Side-chain replacements in an antibody Fv against a Bacillales SCP2 domain

Target, an SCP2 sterol-binding domain-containing protein from Bacillales (possibly one domain of it): MSVREEFQNLIEKVKANPEHIDGMECVYQFDVSGEDEGTYVIELSEGNITYNEGEVDNPSCTIQLSSKNLIKLMHGNLNATTAFMMGKLKVKGNLSLAMKLEATLKKYQ

Starting antibody Fv: VH: EVQLVESGAEVKKPGSSVKVSCKASGDTSKVYVYSWVRQAPGQGLEWMGGILVAFDTTNYAQKFQGRVTITADESTSTAYMELSSLRSEDTAVYYCARIELKSPEDFSHPNITEVWGQGTTVTVSS VL: QSALTQPASVSGSLGQSVTISCTGSSSNSIRGKVVSWYQQHPGKAPNLMIYDTNRSSGVSNRFSGSKSGNTASLTISGLQAEDEADYYCSSVRDALDYVFGGGTKLTVL

In silico complex, binder last:
Amino acid sequence: MSVREEFQNLIEKVKANPEHIDGMECVYQFDVSGEDEGTYVIELSEGNITYNEGEVDNPSCTIQLSSKNLIKLMHGNLNATTAFMMGKLKVKGNLSLAMKLEATLKKYQ
Amino acid sequence: EVQLVESGAEVKKPGSSVKVSCKASGDTSKVYVYSWVRQAPGQGLEWMGGILVAFDTTNYAQKFQGRVTITADESTSTAYMELSSLRSEDTAVYYCARIELKSPEDFSHPNITEVWGQGTTVTVSS
Amino acid sequence: QSALTQPASVSGSLGQSVTISCTGSSSNSIRGKVVSWYQQHPGKAPNLMIYDTNRSSGVSNRFSGSKSGNTASLTISGLQAEDEADYYCSSVRDALDYVFGGGTKLTVL
Repeated sequence: MSVREEFQNLIEKVKANPEHIDGMECVYQFDVSGEDEGTYVIELSEGNITYNEGEVDNPSCTIQLSSKNLIKLMHGNLNATTAFMMGKLKVKGNLSLAMKLEATLKKYQ
Repeated sequence: EVQLVESGAEVKKPGSSVKVSCKASGDTSKVYVYSWVRQAPGQGLEWMGGILVAFDTTNYAQKFQGRVTITADESTSTAYMELSSLRSEDTAVYYCARIELKSPEDFSHPNITEVWGQGTTVTVSS
Repeated sequence: QSALTQPASVSGSLGQSVTISCTGSSSNSIRGKVVSWYQQHPGKAPNLMIYDTNRSSGVSNRFSGSKSGNTASLTISGLQAEDEADYYCSSVRDALDYVFGGGTKLTVL
């Protein structure tokens, strides 16, 4: 499944049950390397999820990882703390939000 | 600077449990992990488990699965390790370590600060 | 039996260099993984010396770490009396999953 398809699946899950993003007000930028290389953006605001492609100004955090690791993260199969310590997941901005993202994604599994 | 203070030495009977505390002083507002490592007399280091405190995410070494419980209380900056069904080979020094994670601005290697407690001696004897 | 293999002991003379090896196994490979090195003096807690290939804050540049394939190495140059200690390698796997080597006793002659 492609990176875009994985984001679309996430969008559908969040829209069906926005409970797990309640209170989240943040913008995640994903700089993805490898297959489906590109920049992907998710905004969480007022219980809604918005998806865009391309860079944004001043994201809450920017997460750099391979497409393979992004797919693992989205399926709840990547420990973000360990991946960060190993350098397989790189973060600029709010690191706590990057770790919260893993916890939130696991709730949608 | 963070410092870790572990609870005092304990003498336990086989079959009982021990709960060791590890209190952090200093800045606690960051992303961090507590790790528990033990060392039997004359032996090497053995990882027992860890917890990512902000999200209550735990993992345990297979050897200790079912006997160890690691918890944390953010309000008191304290981590706990409880080991049950004690036996003589559990006699060891029990260390806590706190690993603080910071993101560098340029996406270089992560900034990691790691501090260790001085250890808690647990003696299991009949 | 430890998950990572280290020599039981190494020795070197004052001012010389020594290298301590750390080799993964088939079930605990270190290929592409972060390997850390700890120093432990008798009666004291371990101290992180090397995280991946980076020295921990305050650690002398006499200490360096490297890795090739399934073997990591700690090199200590300009040996001093206070370098006499036990040295452990460790590896981080997924999901907060750590393993230690069996340790190496360094004797300074």

The site on the target combines a helical patch (Thr81, Thr82, Phe84, Met85, Met86), a second helical stretch (Leu95, Ser96, Met99, Lys100, Ala103) and strand residues (Thr62, Gln64, Lys90, Val91, Lys92). Binder residues are marked heavy-chain or light-chain and numbered sequentially along each chain, not by an antibody scheme. Each step is compared with the parent sequence, the best design up to that point. All structures are modeled, and all effects on binding are estimates that no experiment has tested.

Step 1. Problem: Light-chain Ser29 has no steady target contact, while light-chain Val92 grazes target Thr82 and Met86, and light-chain Ala95 grazes target Asn79 and Thr82. What do light-chain S29N, V92I and A95V together do to affinity? Solution: Nothing meaningful; predicted affinity holds steady, and the parent sequence stays. The asparagine makes no steady contact, the isoleucine rests against target Met85, and the new valine brushes Thr82. Light-chain Leu96 loses its packing with target Thr81, which may offset any gain.

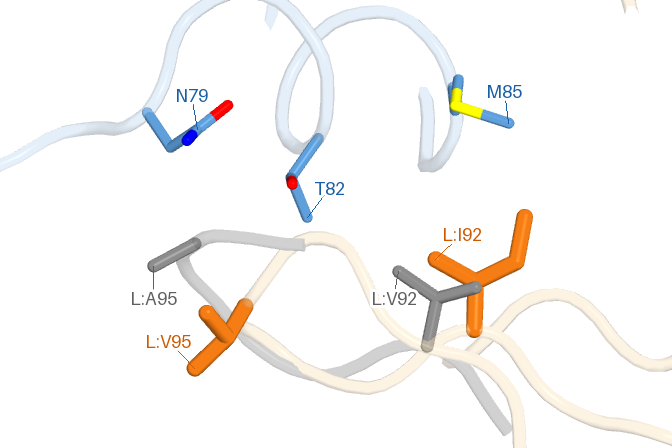
Light-chain V92I and A95V near target Asn79, Thr82 and Met85, with old side chains gray, new ones orange and target residues blue. Each close-up shows one of several predicted models, with close polar atoms joined by dashes; some don't hold up in repeat predictions, and the text doesn't count them.

Step 2. Problem: Light-chain Val92, in CDR-L3, only skims target Thr82 and Met86. What is your verdict on V92I alone: a help, a hindrance or neither? Solution: Neither, really, as modeled, so it is not kept. Isoleucine lightly touches target Met85 and Met86, and light-chain Leu96 again loses its packing with target Thr81. The extra carbon seems to add little useful contact.

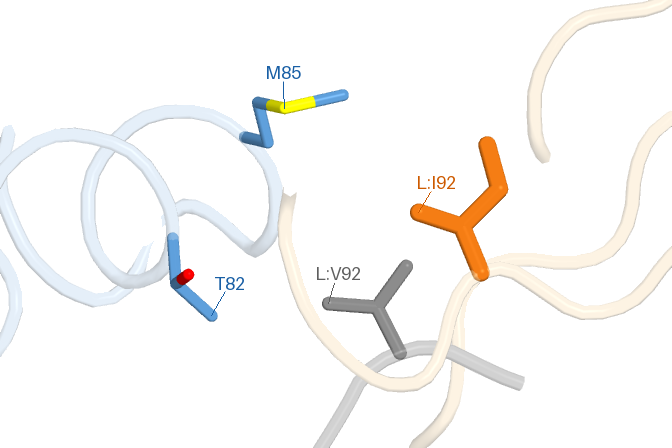
Light-chain V92I beside target Thr82 and Met85.

Step 3. Problem: Heavy-chain Leu52, in CDR-H2, has a glancing contact with target Thr81. If we introduce L52I, should we expect the binder to improve? Solution: No, expect no meaningful change; the parent sequence stands. Isoleucine settles against target Thr81, but light-chain Leu96 loses its own packing there and its backbone hydrogen bond to target Thr82. The gain and losses plausibly cancel.

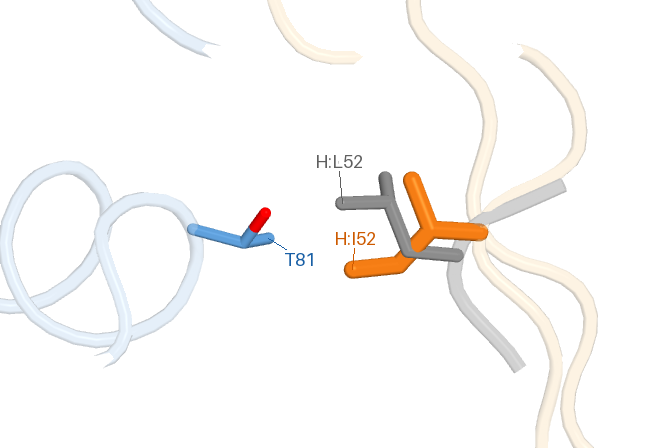
Heavy-chain L52I beside target Thr81.

Step 4. Problem: Heavy-chain Pro104, in CDR-H3, just reaches target Val91. What does P104S do to the binder's affinity? Solution: It raises predicted affinity greatly, and this variant becomes the parent sequence. Serine forms a backbone-to-backbone hydrogen bond with target Val91. Heavy-chain Ser103 moves its hydrogen bond from the backbone of target Val91 to that of Gly93. Light-chain Ala95 takes over from light-chain Leu96 against target Thr81, and heavy-chain Pro110 loses its packing with target Met85. Proline lacks an amide hydrogen and restricts the backbone, so a small, more flexible residue probably lets the loop pair with the target strand.

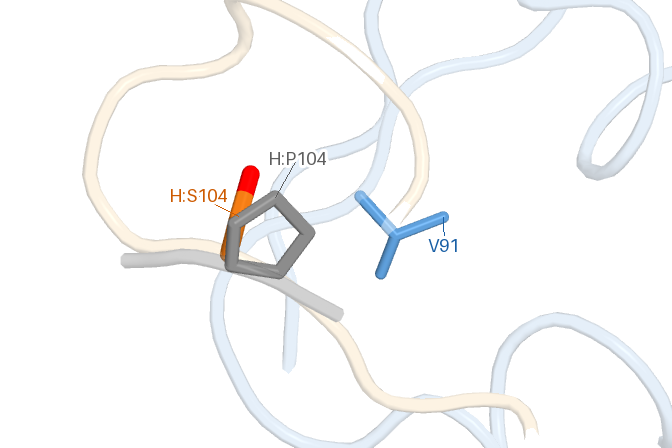
Heavy-chain P104S beside target Val91.

Step 5. Problem: Heavy-chain Phe55 lies against target Met99 and Ala103, heavy-chain Leu101 against target Phe84 and Met85, and heavy-chain Ser104 bonds to the backbone of target Val91. Are heavy-chain F55W, L101I and S104Y together a help, a hindrance or neither? Solution: A severe hindrance to predicted binding, and none is kept. The binder cannot be placed reliably on the target, so its new contacts are unknown. Two larger side chains and a shifted branch point may spoil the fit, but no single replacement can be blamed.

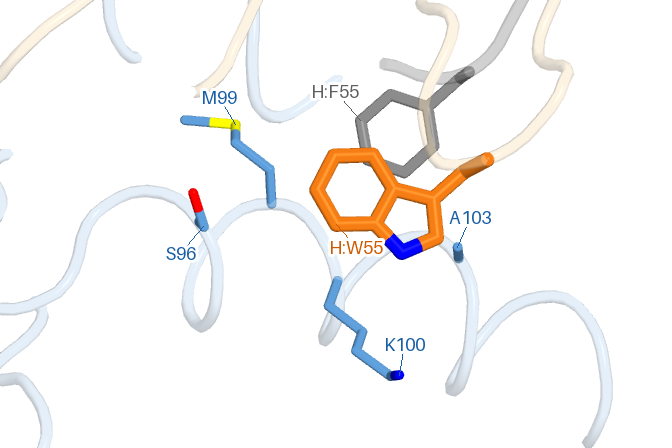
Heavy-chain F55W with target Ser96, Met99, Lys100 and Ala103.

Step 6. Problem: Heavy-chain Ala54, in CDR-H2, makes no lasting contact with the target. If we introduce A54F, should we expect improvement? Solution: Yes, improvement is expected, and A54F joins the parent sequence. Phenylalanine lies against target Ser96 and Met99, while heavy-chain Val31 gives up its packing with target Ser96. The ring likely spans a gap that alanine cannot, and methionine's flexible, nonpolar side chain is a good partner for an aromatic face.

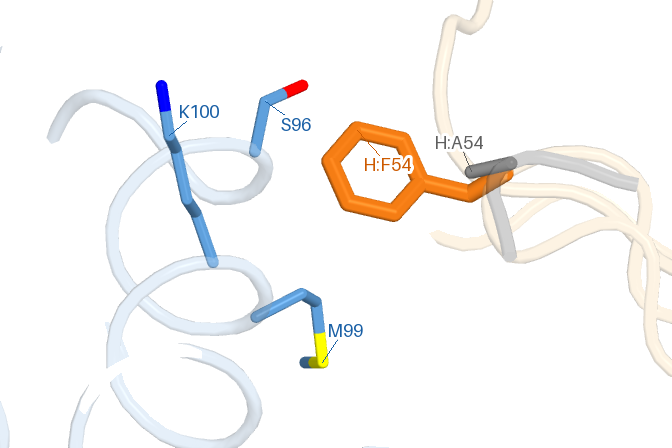
Heavy-chain A54F near target Ser96, Met99 and Lys100.

Step 7. Problem: Heavy-chain Lys102, in CDR-H3, grazes target Phe84 and Leu95. What does K102H do to affinity? Solution: Nothing meaningful in the prediction, so the parent sequence is unchanged. Histidine touches the same pair just as lightly, suggesting that the interface depends little on this side chain.

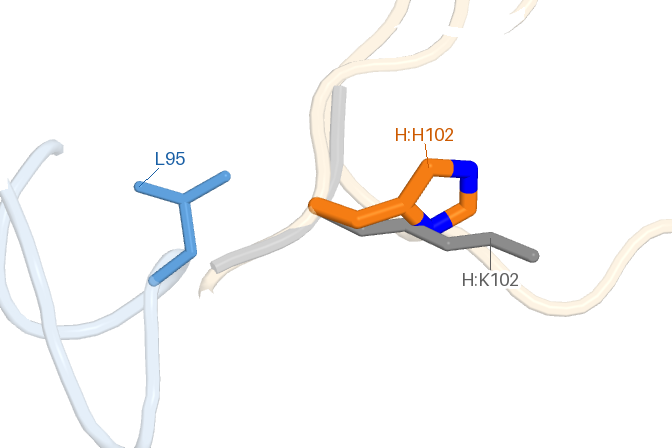
Heavy-chain K102H beside target Leu95.

Step 8. Problem: Heavy-chain Val33, in CDR-H1, has no steady target contact. Heavy-chain Lys102 skims target Phe84 and Leu95, and light-chain Val92 skims target Met85 and Met86. What is your verdict on heavy-chain V33I and K102H with light-chain V92L: help, hindrance or neither? Solution: A help to predicted binding, and all three enter the parent sequence. The isoleucine presses against target Met85 and the leucine against Met85 and Met86, while the histidine stays peripheral. Heavy-chain Pro110 also gains packing with target Gly87. Closer nonpolar enclosure of the methionines is the likely reason, since K102H alone changes little, but neither aliphatic replacement is tested separately.

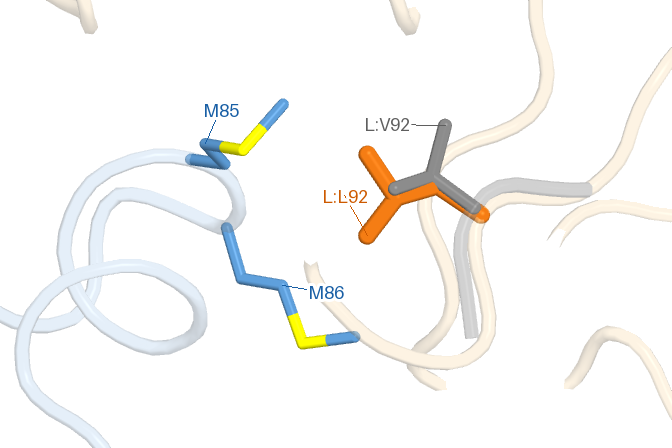
Light-chain V92L beside target Met85 and Met86.

Step 9. Problem: Heavy-chain His102 makes only light contact with target Phe84 and Leu95. Should we expect H102Y to improve the binder? Solution: No, expect no meaningful change; histidine stays. Tyrosine merely brushes the same residues. Lysine, histidine and tyrosine fare alike here, probably because none engages the target closely.

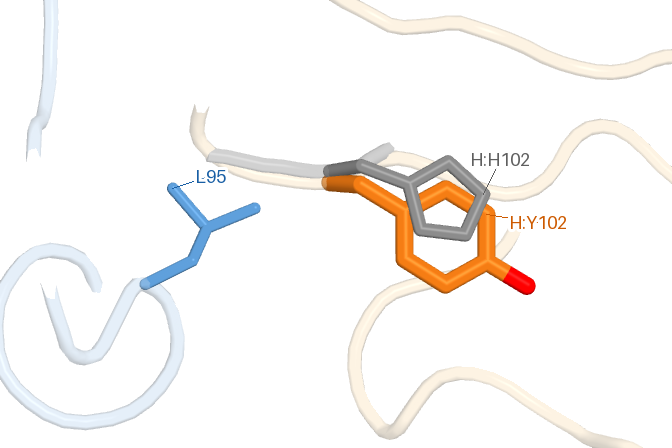
Heavy-chain H102Y beside target Leu95.

Step 10. Problem: Heavy-chain Val31 rests on target Leu95 and Met99. Heavy-chain Ser104 bonds to the backbone of target Val91, and light-chain Tyr51, in the framework, to that of target Met85. What do heavy-chain V31S and S104R with light-chain Y51K do to affinity? Solution: They lower predicted affinity sharply and are discarded. The new serine only grazes target Leu95, Ser96 and Met99, the arginine grazes Val91 and Lys92, and the lysine has no steady contact. Losing nonpolar packing along with both hydrogen bonds probably explains the decline, though each replacement's share is unknown.

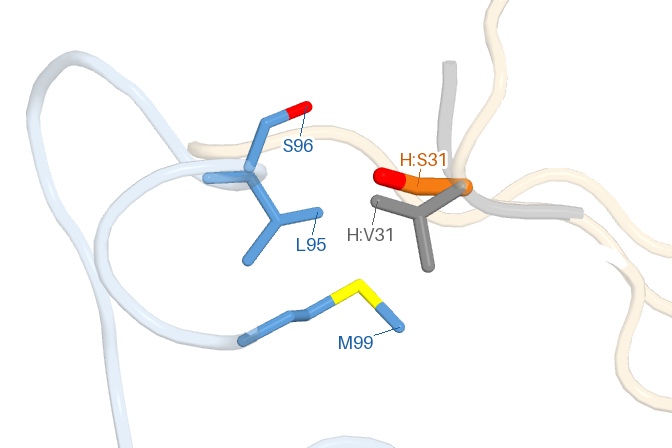
Heavy-chain V31S near target Leu95, Ser96 and Met99.

Step 11. Problem: Heavy-chain Ser103 sits against target Val91 and Lys92 and bonds to the Gly93 backbone. Heavy-chain Asn111 skims target Phe84, and light-chain Val34 rests on target Met86. Are heavy-chain S103D and N111T with light-chain V34I a help, a hindrance or neither? Solution: Neither, by prediction, and none is kept. Aspartate sits against target Gly93 and Asn94 and bonds to the Leu95 backbone, while threonine and isoleucine keep their predecessors' contacts. Heavy-chain Ser104 switches its backbone bond from target Val91 to Gly93, and heavy-chain Val31 regains target Ser96. The loop appears to trade one arrangement for a comparable one.

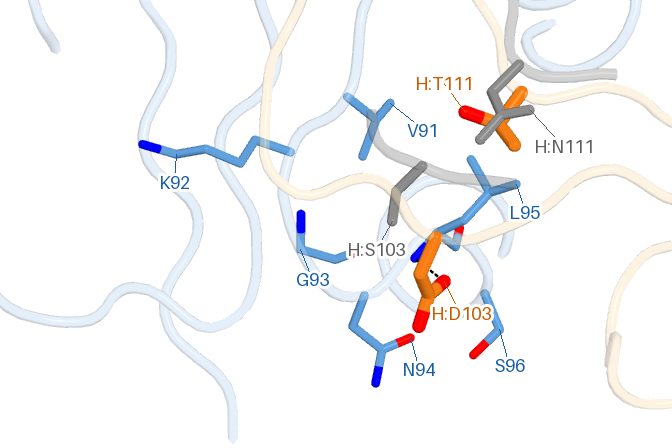
Heavy-chain S103D and N111T with target Val91, Lys92, Gly93, Asn94, Leu95 and Ser96.

Step 12. Problem: Heavy-chain Phe107, in CDR-H3, covers target Thr62, Gln64, Lys90, Val91 and Lys92, and its backbone bonds to Lys90. If we introduce F107L, should we expect improvement? Solution: No, expect no meaningful change; phenylalanine stays. Leucine keeps all these contacts except target Thr62. Heavy-chain Ser104 loses its bond with target Val91, while heavy-chain Glu105 gains a salt bridge with target Lys92. A smaller nonpolar side chain apparently suffices, perhaps with the salt bridge compensating.

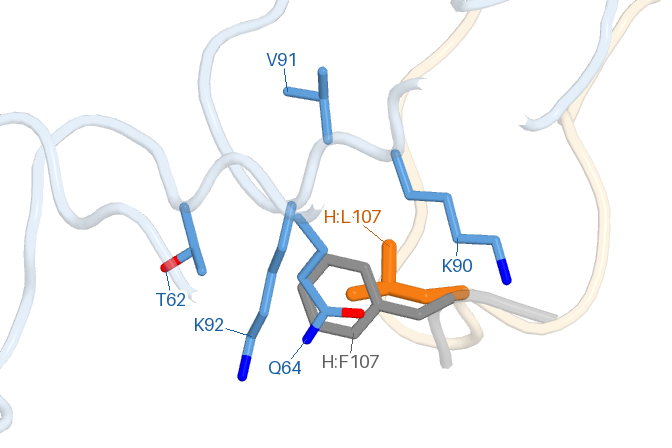
Heavy-chain F107L with target Thr62, Gln64, Lys90, Val91 and Lys92.

Step 13. Problem: Light-chain Lys33, in CDR-L1, just reaches target Met86. What does K33L do to affinity? Solution: Computed affinity holds steady, and the parent sequence stays. Leucine also only grazes target Met86, and light-chain Asp94 loses a hydrogen bond to target Thr82. Nonpolar character probably earns little without close contact.

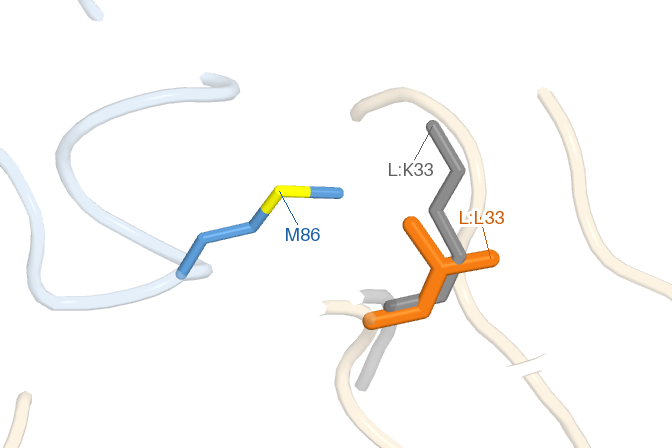
Light-chain K33L beside target Met86.

Step 14. Problem: Heavy-chain Ile112, in CDR-H3, presses against target Met85. Would you call I112V a help, a hindrance or neither? Solution: Neither, really, for predicted binding, so isoleucine remains. Valine has no steady target contact, but heavy-chain Pro110 now lies against target Met85, which may make up the loss.

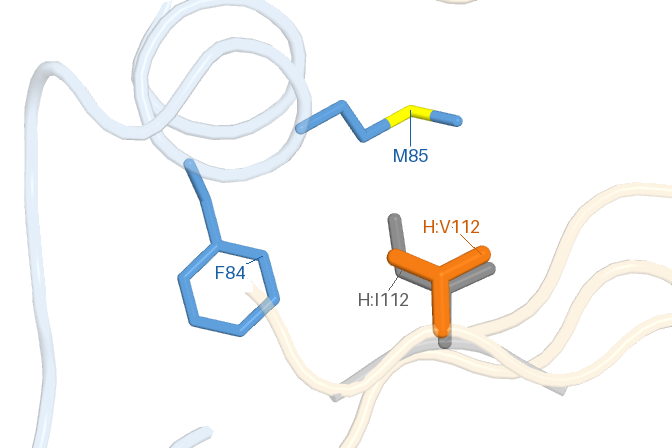
Heavy-chain I112V near target Phe84 and Met85.

Step 15. Problem: Heavy-chain Ile112 still rests on target Met85 in the parent sequence. If we introduce I112E, should we expect improvement? Solution: No, expect a steep decline; it is not kept. Glutamate has no steady target contact, heavy-chain Pro110 loses its packing with target Gly87, and light-chain Leu92 loses its packing with target Met86. Valine gives up the direct contact without harm, so the likelier cause is a charge in nonpolar surroundings, costly to strip of water and disruptive to its neighbors.

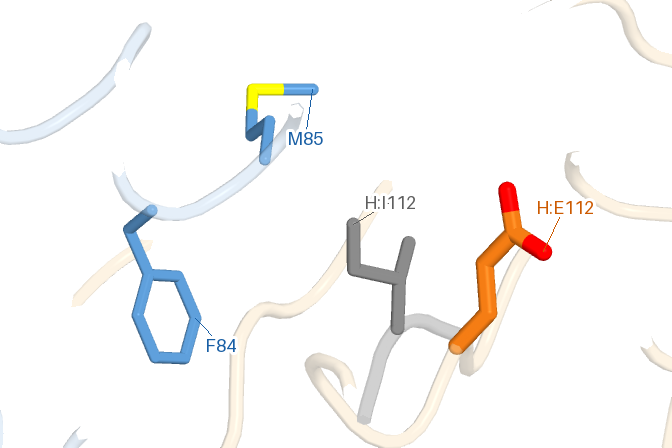
Heavy-chain I112E near target Phe84 and Met85.

Step 16. Problem: Heavy-chain Phe55 lies against target Met99, heavy-chain Ser104 bonds to the backbone of target Val91, and heavy-chain Ser108 brushes target Lys90. What do heavy-chain F55L, S104L and S108Y do to affinity? Solution: They lower predicted affinity greatly, and the parent sequence stands. Heavy-chain Leu55 only skims target Thr81 and Met99. Heavy-chain Leu104 lies against target Phe84 and Leu95 without the strand bond, and the tyrosine meets target Met85. Heavy-chain Val31 and Phe54 gain packing with target Ser96 and Lys100 respectively, but heavy-chain Ile112 and light-chain Leu92 lose theirs with target Met85 and Met86. The bulkier loop may force a poorer fit despite its new contacts, though the replacements cannot be judged separately.

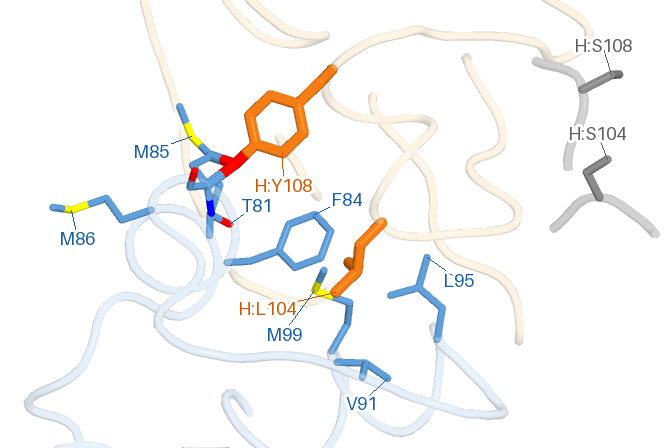
Heavy-chain S104L and S108Y, with the old binder laid onto the new pose, near target Thr81, Phe84, Met85, Met86, Val91, Leu95 and Met99.

The best design overall comes from step 8 and is predicted to bind far better than the start. It carries heavy-chain V33I, A54F, K102H and P104S, and light-chain V92L.

Final sequence: VH: EVQLVESGAEVKKPGSSVKVSCKASGDTSKVYIYSWVRQAPGQGLEWMGGILVFFDTTNYAQKFQGRVTITADESTSTAYMELSSLRSEDTAVYYCARIELHSSEDFSHPNITEVWGQGTTVTVSS VL: QSALTQPASVSGSLGQSVTISCTGSSSNSIRGKVVSWYQQHPGKAPNLMIYDTNRSSGVSNRFSGSKSGNTASLTISGLQAEDEADYYCSSLRDALDYVFGGGTKLTVL

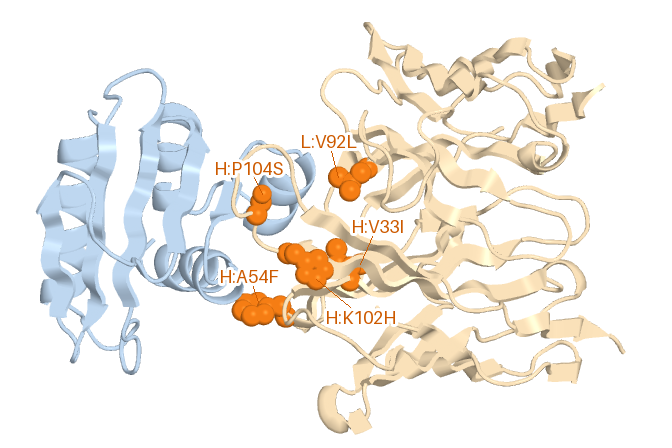
The whole final complex, with the target pale blue, the binder pale orange and side chains that differ from the start as orange spheres.

The predictions favor a CDR-H3 that can hydrogen-bond along target Lys90 to Gly93. Serine at heavy-chain 104 gives the one large gain, although its particular bond to target Val91 can be traded for other polar contacts. Beside it, heavy-chain 107 covers the target strands with a sizeable nonpolar side chain, either phenylalanine or leucine.

On the helices, the predictions favor close nonpolar packing. Heavy-chain Ile33, Leu101, Pro110 and Ile112 and light-chain Val34 and Leu92 surround target Phe84, Met85 and Met86, with light-chain Tyr51 bonding to the target backbone. Heavy-chain Val31 and the aromatic pair at heavy-chain 54 and 55 cover target Leu95, Ser96 and Met99, while heavy-chain Leu52 and light-chain Asp94 and Ala95 meet target Thr81 and Thr82. Heavy-chain 102 and light-chain 33 tolerate the replacements tried but gain nothing from them alone.

The predictions disfavor proline at heavy-chain 104 and glutamate at heavy-chain 112. They also argue against bulky residues at heavy-chain 104 and against giving up heavy-chain Val31, heavy-chain Phe55 or light-chain Tyr51, though that evidence comes only from combined replacements.